# Shaping a nanobody against a LysR family regulator

A tryptophan on a loop, with a tyrosine on the neighbouring helix, gives our site a distinctive aromatic corner. It belongs to the target, a LysR family transcriptional regulator from Enterobacteriaceae, and our binder is a nanobody. Every structure and change in binding here is computed by a model rather than measured.

Target sequence: MLNLQRVTMFIAVVDAGSFTLAAAALGQTKAVVSFNVRQLENELGVTLLLRSTRRLRLTDAGVLFYQRGWRS

Starting nanobody: EVQLVESGGGLVQAGGSLRLSCAASGSIREFLLSRWYRQAPGKQRELVASIDSGGRTTYVDSVKGRFTISRDNAENTLYLQMNSLKPEDTAVYYCWDLVLTRTAEVYWGQGTQVTVSS

Co-folded model of the target and the binder:
């Protein structure tokens, strides 16, 4: 059973293209959003996002997980 | 580096039509997912329509039957055909792409204004 709050935060980060914009959309701090995405990655045992100073990037697992949350 | 440039916005009377374009440039291997968002004054940005790499589309209920999202892969251009426009459709429209280059990356356009007069 996945933690739905953490999944929601991950999806919001991808939708917004940044942790800062996702945090604003969720009414949360960047720190809370980043922590929950990291915890999701730890629970899954895989990295979903490559954190970059210029652009949000997803791993292959990140793309797969995002698309599954999208119910494609 | 990928760049997204929207065009096709403008002023139109209620009941009219506009077609928005989002031209993508750069070294793109595949569009994994494309979307149009809009943001009206004083409101949060909302999803309008999505199209995936297989051509499956989804729409927010308020635009179903009036708007059509499509992509021309030969031109790397995303479209939003907007028919039967209402004043409530007035917003800045943004394209959003999840693009495969070397990695999967998210890009936003700068937005194009659509104003629907009553």
């Amino acid at each position: 059973m996945l933690n739905l709050q953490r999944v929601t935060m991950f999806i919001a980060v991808v939708d917004a293209g940044s942790f800062t914009l996702a945090a604003a959309a969720l009414g949360q701090t960047k720190a809370v959003v980043s922590f929950n995405v990291r915890q999701l990655e730890n629970e899954l045992g895989v990295t979903l996002l490559l954190r970059s100073t210029r652009r949000l990037r997803l791993t292959d697992a990140g793309v797969l997980f995002y698309q599954r949350g999208w119910r494609s | 580096e990928v760049q997204l440039v929207e065009s096709g916005g403008g002023l139109v009377q209620a009941g009219g039509s506009l077609r928005l374009s989002c031209a993508a440039s750069g070294s793109i291997r595949e569009f994994l997912l494309s979307r149009w968002y809009r943001q009206a004054p004083g409101k949060q940005r909302e999803l309008v329509a999505s199209i995936d790499s297989g051509g499956r589309t989804t729409y927010v209920d308020s635009v179903k039957g009036r708007f059509t999202i499509s992509r021309d892969n030969a031109e790397n251009t995303l479209y939003l055909q907007m028919n039967s426009l209402k004043p409530e459709d007035t917003a800045v429209y943004y394209c959003w792409d999840l693009v495969l280059t070397r990695t999967a990356e998210v890009y936003w356009g700068q937005g194009t204004q659509v104003t629907v007069s009553s």

We number each chain sequentially, without an antibody scheme. At the outset, the binder's CDR1 loop meets the target's Asp15, Val63, Tyr66 and that tryptophan, Trp70, which CDR2 also touches. CDR3 runs along target residues 55 to 58 and reaches residues 14 to 17. Each variant is built on, and compared with, the best design so far, which we call the reference. Mutations are always in the binder.

## 1. Leu32→Phe/Arg35→Tyr/Val106→Trp

This trio is predicted to be severely damaging. In the reference, Leu32 touches target Val63, Val106 lies against target Gly17, and Arg35 forms a salt bridge with target Asp15. The variant cannot be placed reliably. Lost charge pairing or aromatic crowding could be responsible, and we keep the starting design.

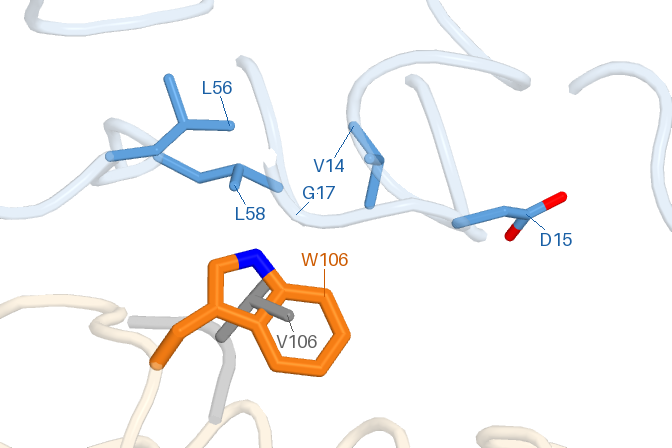
Val106→Trp is shown near target Val14, Gly17 and Leu58, with the old side chain gray, the new one orange and target residues blue. Throughout, dashed lines are the polar contacts of just the one model drawn; the description keeps to bonds found in a majority of the models.

## 2. Ser50→Trp

This single CDR2 mutation is predicted to be damaging. Ser50 sits against target Trp70. A much larger side chain may be hard to accommodate in this design, but without a dependable structure we cannot tell. The reference stays.

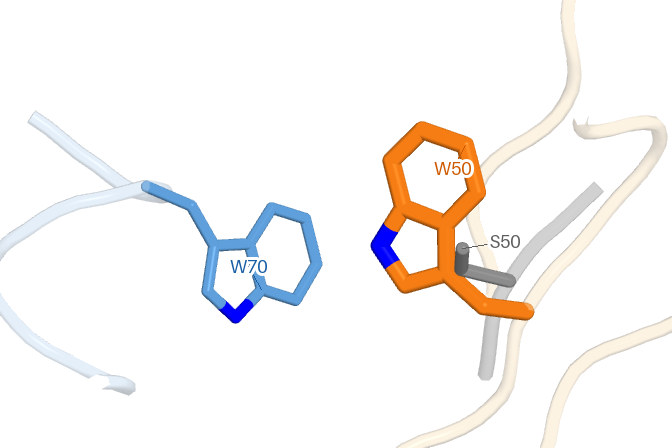
Ser50→Trp appears beside target Trp70.

## 3. Leu32→Ser

Serine at this CDR1 position is also predicted to be damaging. Leucine offers target Val63 a hydrophobic partner, which a small polar residue probably cannot replace. The variant's placement is uncertain, and we retain Leu32.

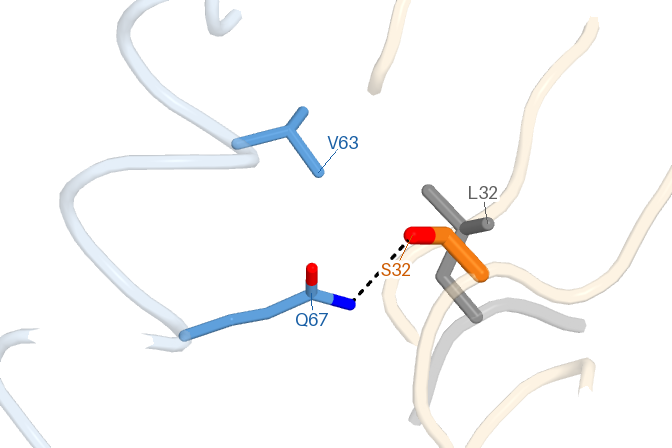
Leu32→Ser is drawn with target Val63 and Gln67.

## 4. Ser50→Trp/Tyr107→His

Together, these mutations are predicted to be advantageous. In CDR3, Tyr107 rests against target Arg55; histidine preserves that contact and adds a hydrogen bond, plausibly accepting it through an unprotonated ring nitrogen. Trp50 has no persistent partner, whereas serine touches target Trp70.

Since Ser50→Trp alone fares worse, the comparison points to His107, at least alongside Trp50. We carry both into the new reference.

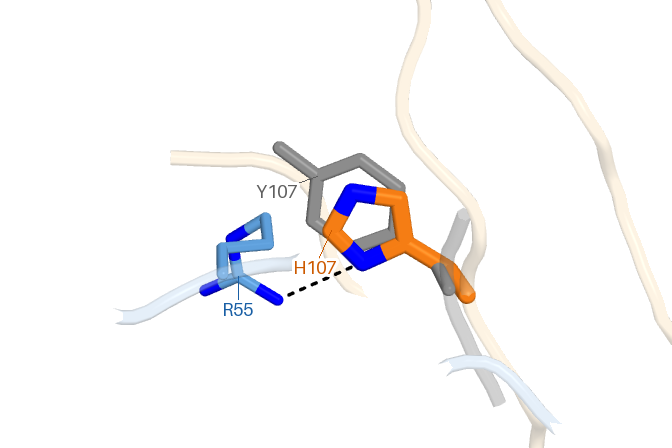
Tyr107→His is shown next to target Arg55.

## 5. Ala104→Trp

Tryptophan at this CDR3 position is predicted to be strongly advantageous. Ala104 makes a backbone-to-backbone hydrogen bond with target Leu58. Tryptophan keeps it, lays its ring against target Leu58 and Val63, and hydrogen bonds to target Asp60. Elsewhere, binder Leu32 gains contact with target Gln67.

Notice how the indole seems to match this patch, offering a broad face to the hydrophobic side chains and an NH donor to their acidic neighbour. This variant becomes the reference.

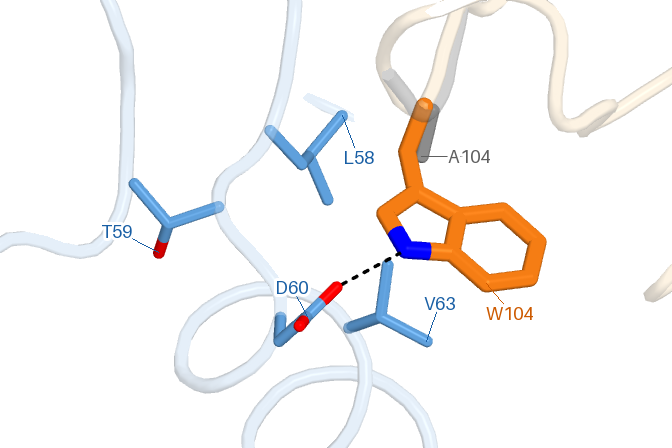
Ala104→Trp appears among target Leu58, Thr59, Asp60 and Val63.

## 6. Leu33→Phe/Arg35→Phe/Asp52→Leu

We find this combination predicted to be highly damaging. The reference has Leu33 against target Trp70, with salt bridges from Arg35 to target Asp15 and from Asp52, in CDR2, to target Arg71. Nonpolar replacements cannot form those bridges, which may explain why no convincing complex emerges. We discard the set.

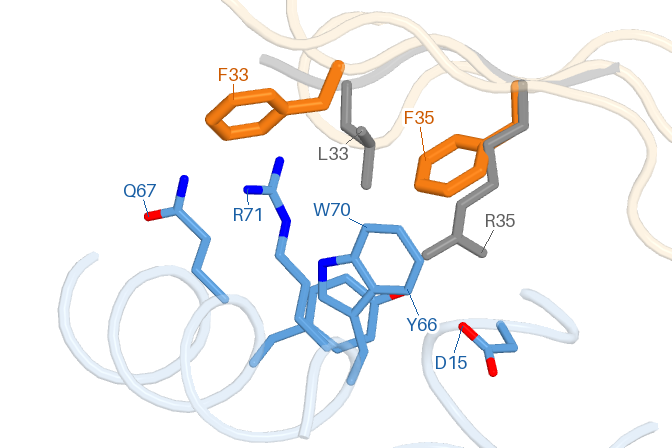
Leu33→Phe/Arg35→Phe is overlaid on the earlier design's pose, near target Asp15, Tyr66 and Trp70.

## 7. Arg35→Ile/Leu98→Tyr/Trp104→Leu

These mutations are predicted to be very damaging, so the reference stands. Isoleucine cannot pair with the charge of target Asp15, and leucine lacks tryptophan's donor for target Asp60. Tyrosine adds bulk where CDR3's Leu98 meets target Tyr66. With the binding arrangement unresolved, any of them could contribute.

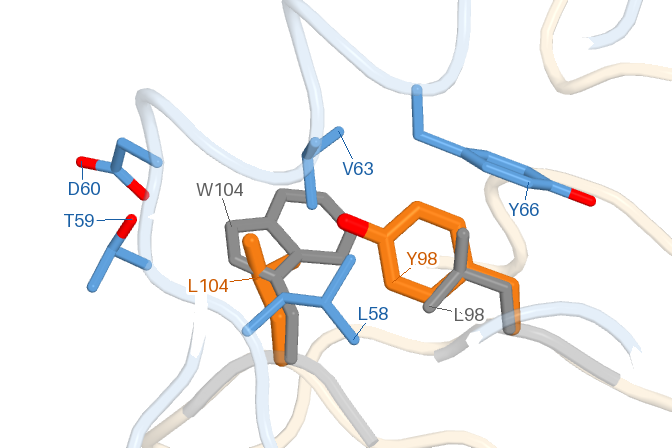
Leu98→Tyr/Trp104→Leu is laid onto the earlier design's pose, with target Leu58, Asp60, Val63 and Tyr66.

## 8. Trp50→Ser/Trp104→Ile

Replacing both tryptophans is predicted to be severely damaging. In the current reference, Trp50 does lean on target Trp70, while Trp104 covers target Leu58 and Val63. Smaller side chains presumably bury less of these surfaces, although we have no trustworthy geometry to check. Both tryptophans stay.

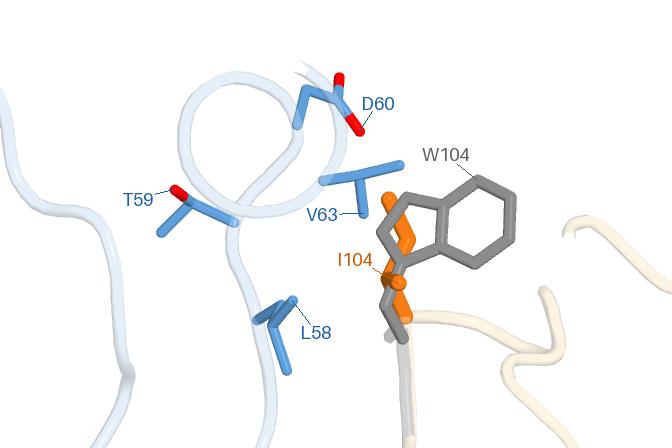
Trp104→Ile is drawn beside target Leu58, Asp60 and Val63.

## 9. Arg35→Gln/Asp52→Gly

This pair is predicted to be strongly damaging and is set aside. It removes the charges facing target Asp15 and Arg71. Arg35 also hydrogen bonds to target Tyr66 and lies against target Trp70, a combination that shorter, neutral glutamine may struggle to reproduce. The variant has no reliable placement, and we cannot apportion the loss.

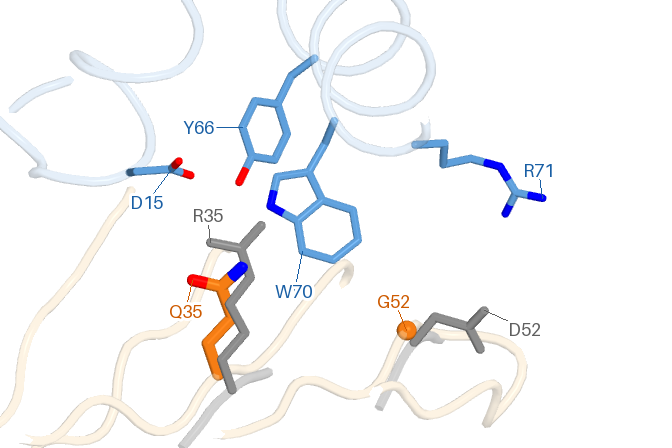
Arg35→Gln/Asp52→Gly appears with target Asp15, Tyr66, Trp70 and Arg71.

## 10. Leu98→Asp/Val106→Leu

Changing these CDR3 residues is predicted to be very damaging. Aspartate puts a charge where leucine touches target Tyr66, while the side chain facing target Gly17 grows longer. Buried charge or crowding might explain the result, but the new contacts are unknown. Neither mutation goes forward.

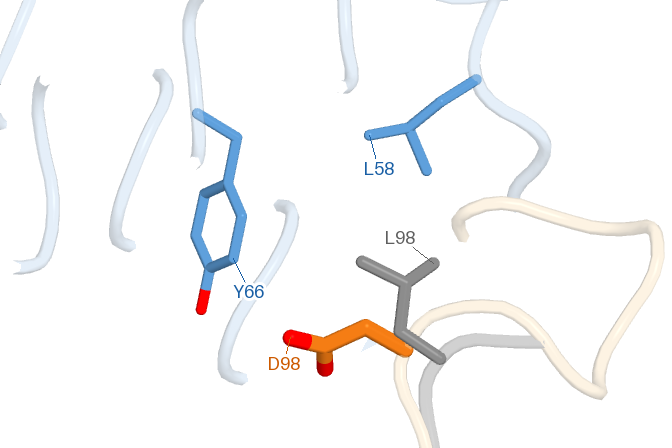
Leu98→Asp is superimposed on the earlier design's pose, beside target Leu58 and Tyr66.

## 11. Leu32→Thr/Leu33→Phe/Trp96→Phe

Here the combined change is predicted to be damaging. Thr32 loses leucine's contact with target Gln67, while Phe33 extends from target Trp70 to Tyr66 and Gln67. In CDR3, Phe96 touches target Asp15 but gives up tryptophan's hydrogen bond to that backbone and its contact with target Tyr66. Binder Trp108 also loses its hydrogen bond to the target's Ala16 backbone.

Binder Leu47, Leu98 and Val106 all gain packing, apparently too little to compensate. We keep the reference.

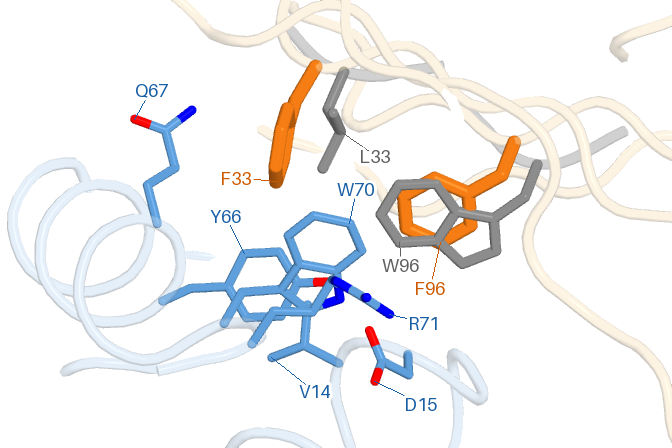
Leu33→Phe/Trp96→Phe is shown with target Asp15, Tyr66, Gln67 and Trp70.

## 12. Asp52→Tyr/Val106→Pro

This variant is predicted to be highly damaging, leaving the reference unchanged. Tyrosine removes the charge paired with target Arg71. Proline, opposite target Gly17, restricts the backbone and could distort CDR3. Both explanations remain tentative without a credible model of the complex.

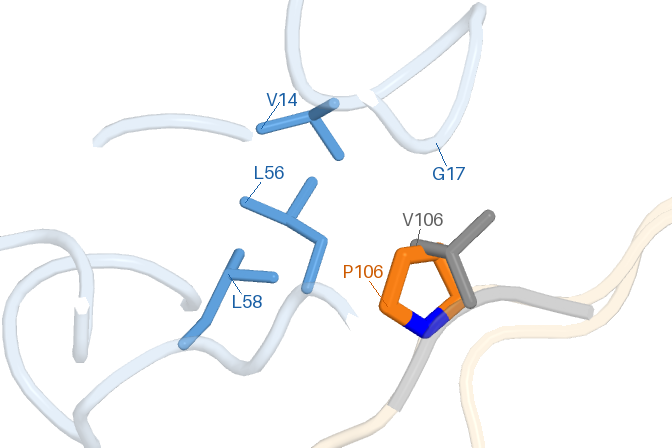
Val106→Pro appears near target Val14, Gly17, Leu56 and Leu58.

## 13. Gly54→Asn/Arg56→Ser/Val99→Leu

These mutations, two in CDR2 and one in CDR3, are predicted to be advantageous. None of the positions touches the target consistently, before or after, yet packing shifts elsewhere. Binder Leu33 moves from target Trp70 to Tyr66, framework Leu47 meets target Trp70, and Trp50 reaches target Arg71. Binder Leu32 and Leu98 leave target Gln67 and Tyr66, respectively.

An indirect effect on loop shape is possible, but the contacts do not clearly explain the gain. All three mutations enter the reference.

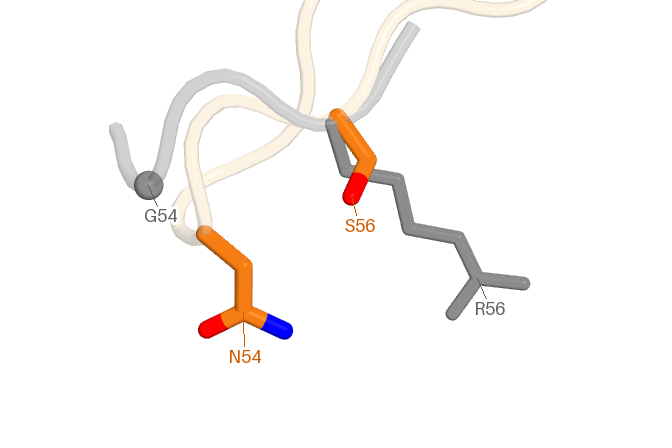
Gly54→Asn/Arg56→Ser is shown with no target residue close enough to draw.

## 14. Trp50→Ser

Restoring serine is predicted to be strongly damaging. Tryptophan lies against target Trp70 and Arg71, whereas serine only grazes Trp70. Binder Leu33 and Leu47 lose packing, and Ser53 loses a hydrogen bond to target Gln67, although binder Leu32, Trp96 and Leu98 gain contacts.

Recall that the starting design fares better with serine. The large ring's value therefore seems to depend on the surrounding sequence. Here we keep it.

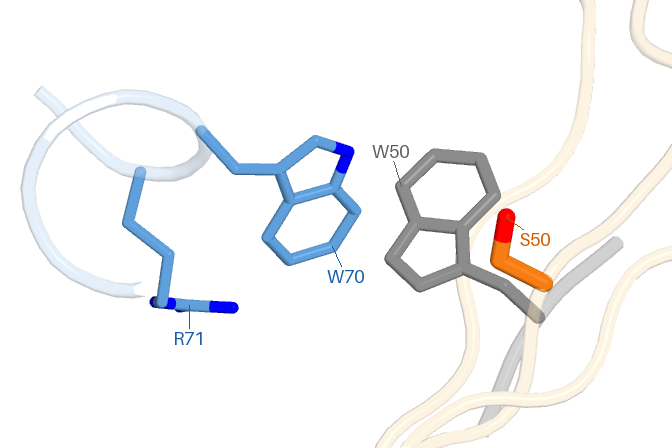
Trp50→Ser is drawn with target Trp70 and Arg71.

## 15. Trp50→Ser/His107→Tyr

The double reversion is predicted to be severely damaging. Ser50 holds neither target Trp70 nor Arg71, and Tyr107 touches target Arg55 without histidine's hydrogen bond. Binder Leu47, Ser53 and Trp96 also lose contacts, while Leu32 and Leu98 gain some. Because Trp50→Ser alone is already very costly, we cannot isolate tyrosine's share. The reference holds.

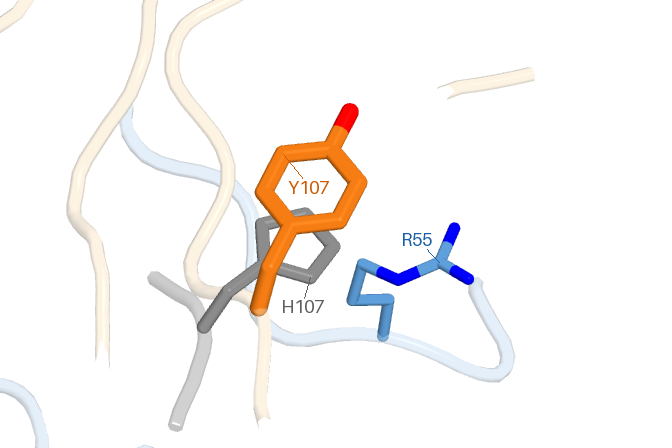
His107→Tyr appears beside target Arg55.

## 16. Arg35→Tyr/Val106→Ala

This pairing is predicted to be very damaging and is dropped. Tyrosine cannot reproduce arginine's salt bridge with target Asp15, and alanine offers less surface to target Gly17. Either loss could matter, and the modelled complex is too uncertain to inspect.

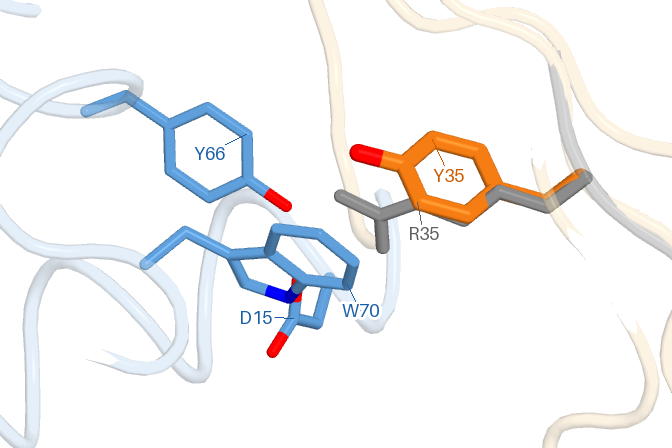
Arg35→Tyr is placed on the earlier design's pose, with target Asp15, Tyr66 and Trp70.

## What this target wants from a binder

Our best design is variant 13, carrying Ser50→Trp/Gly54→Asn/Arg56→Ser/Val99→Leu/Ala104→Trp/Tyr107→His. Its predicted binding is far better than the start's, and its interface is modelled with confidence.

Final nanobody: EVQLVESGGGLVQAGGSLRLSCAASGSIREFLLSRWYRQAPGKQRELVAWIDSNGSTTYVDSVKGRFTISRDNAENTLYLQMNSLKPEDTAVYYCWDLLLTRTWEVHWGQGTQVTVSS

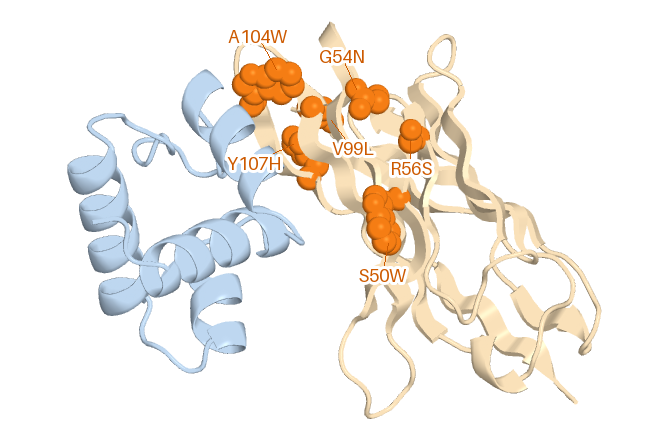
The whole final complex shows the target in pale blue and the binder in pale orange, with side chains that differ from the start as orange spheres.

The predictions favor tryptophan at binder position 104, combining hydrophobic cover for target Leu58 and Val63 with a hydrogen bond to Asp60. They favor histidine at 107 as a polar partner for target Arg55 and, in this background, tryptophan at 50 against target Trp70 and Arg71.

They also favor keeping the binder's positive Arg35 opposite target Asp15, Trp96 bonded to the target backbone, hydrophobic Leu98, and compact Val106 against target Gly17. That evidence is less direct, because these positions only change alongside others. Likewise, Asn54, Ser56 and Leu99 are supported only as a group.

What should we avoid? The predictions argue against shrinking the interface tryptophans, placing small polar residues at binder position 32, removing the charges at 35 and 52, and trading hydrogen bonds to the target backbone for extra packing.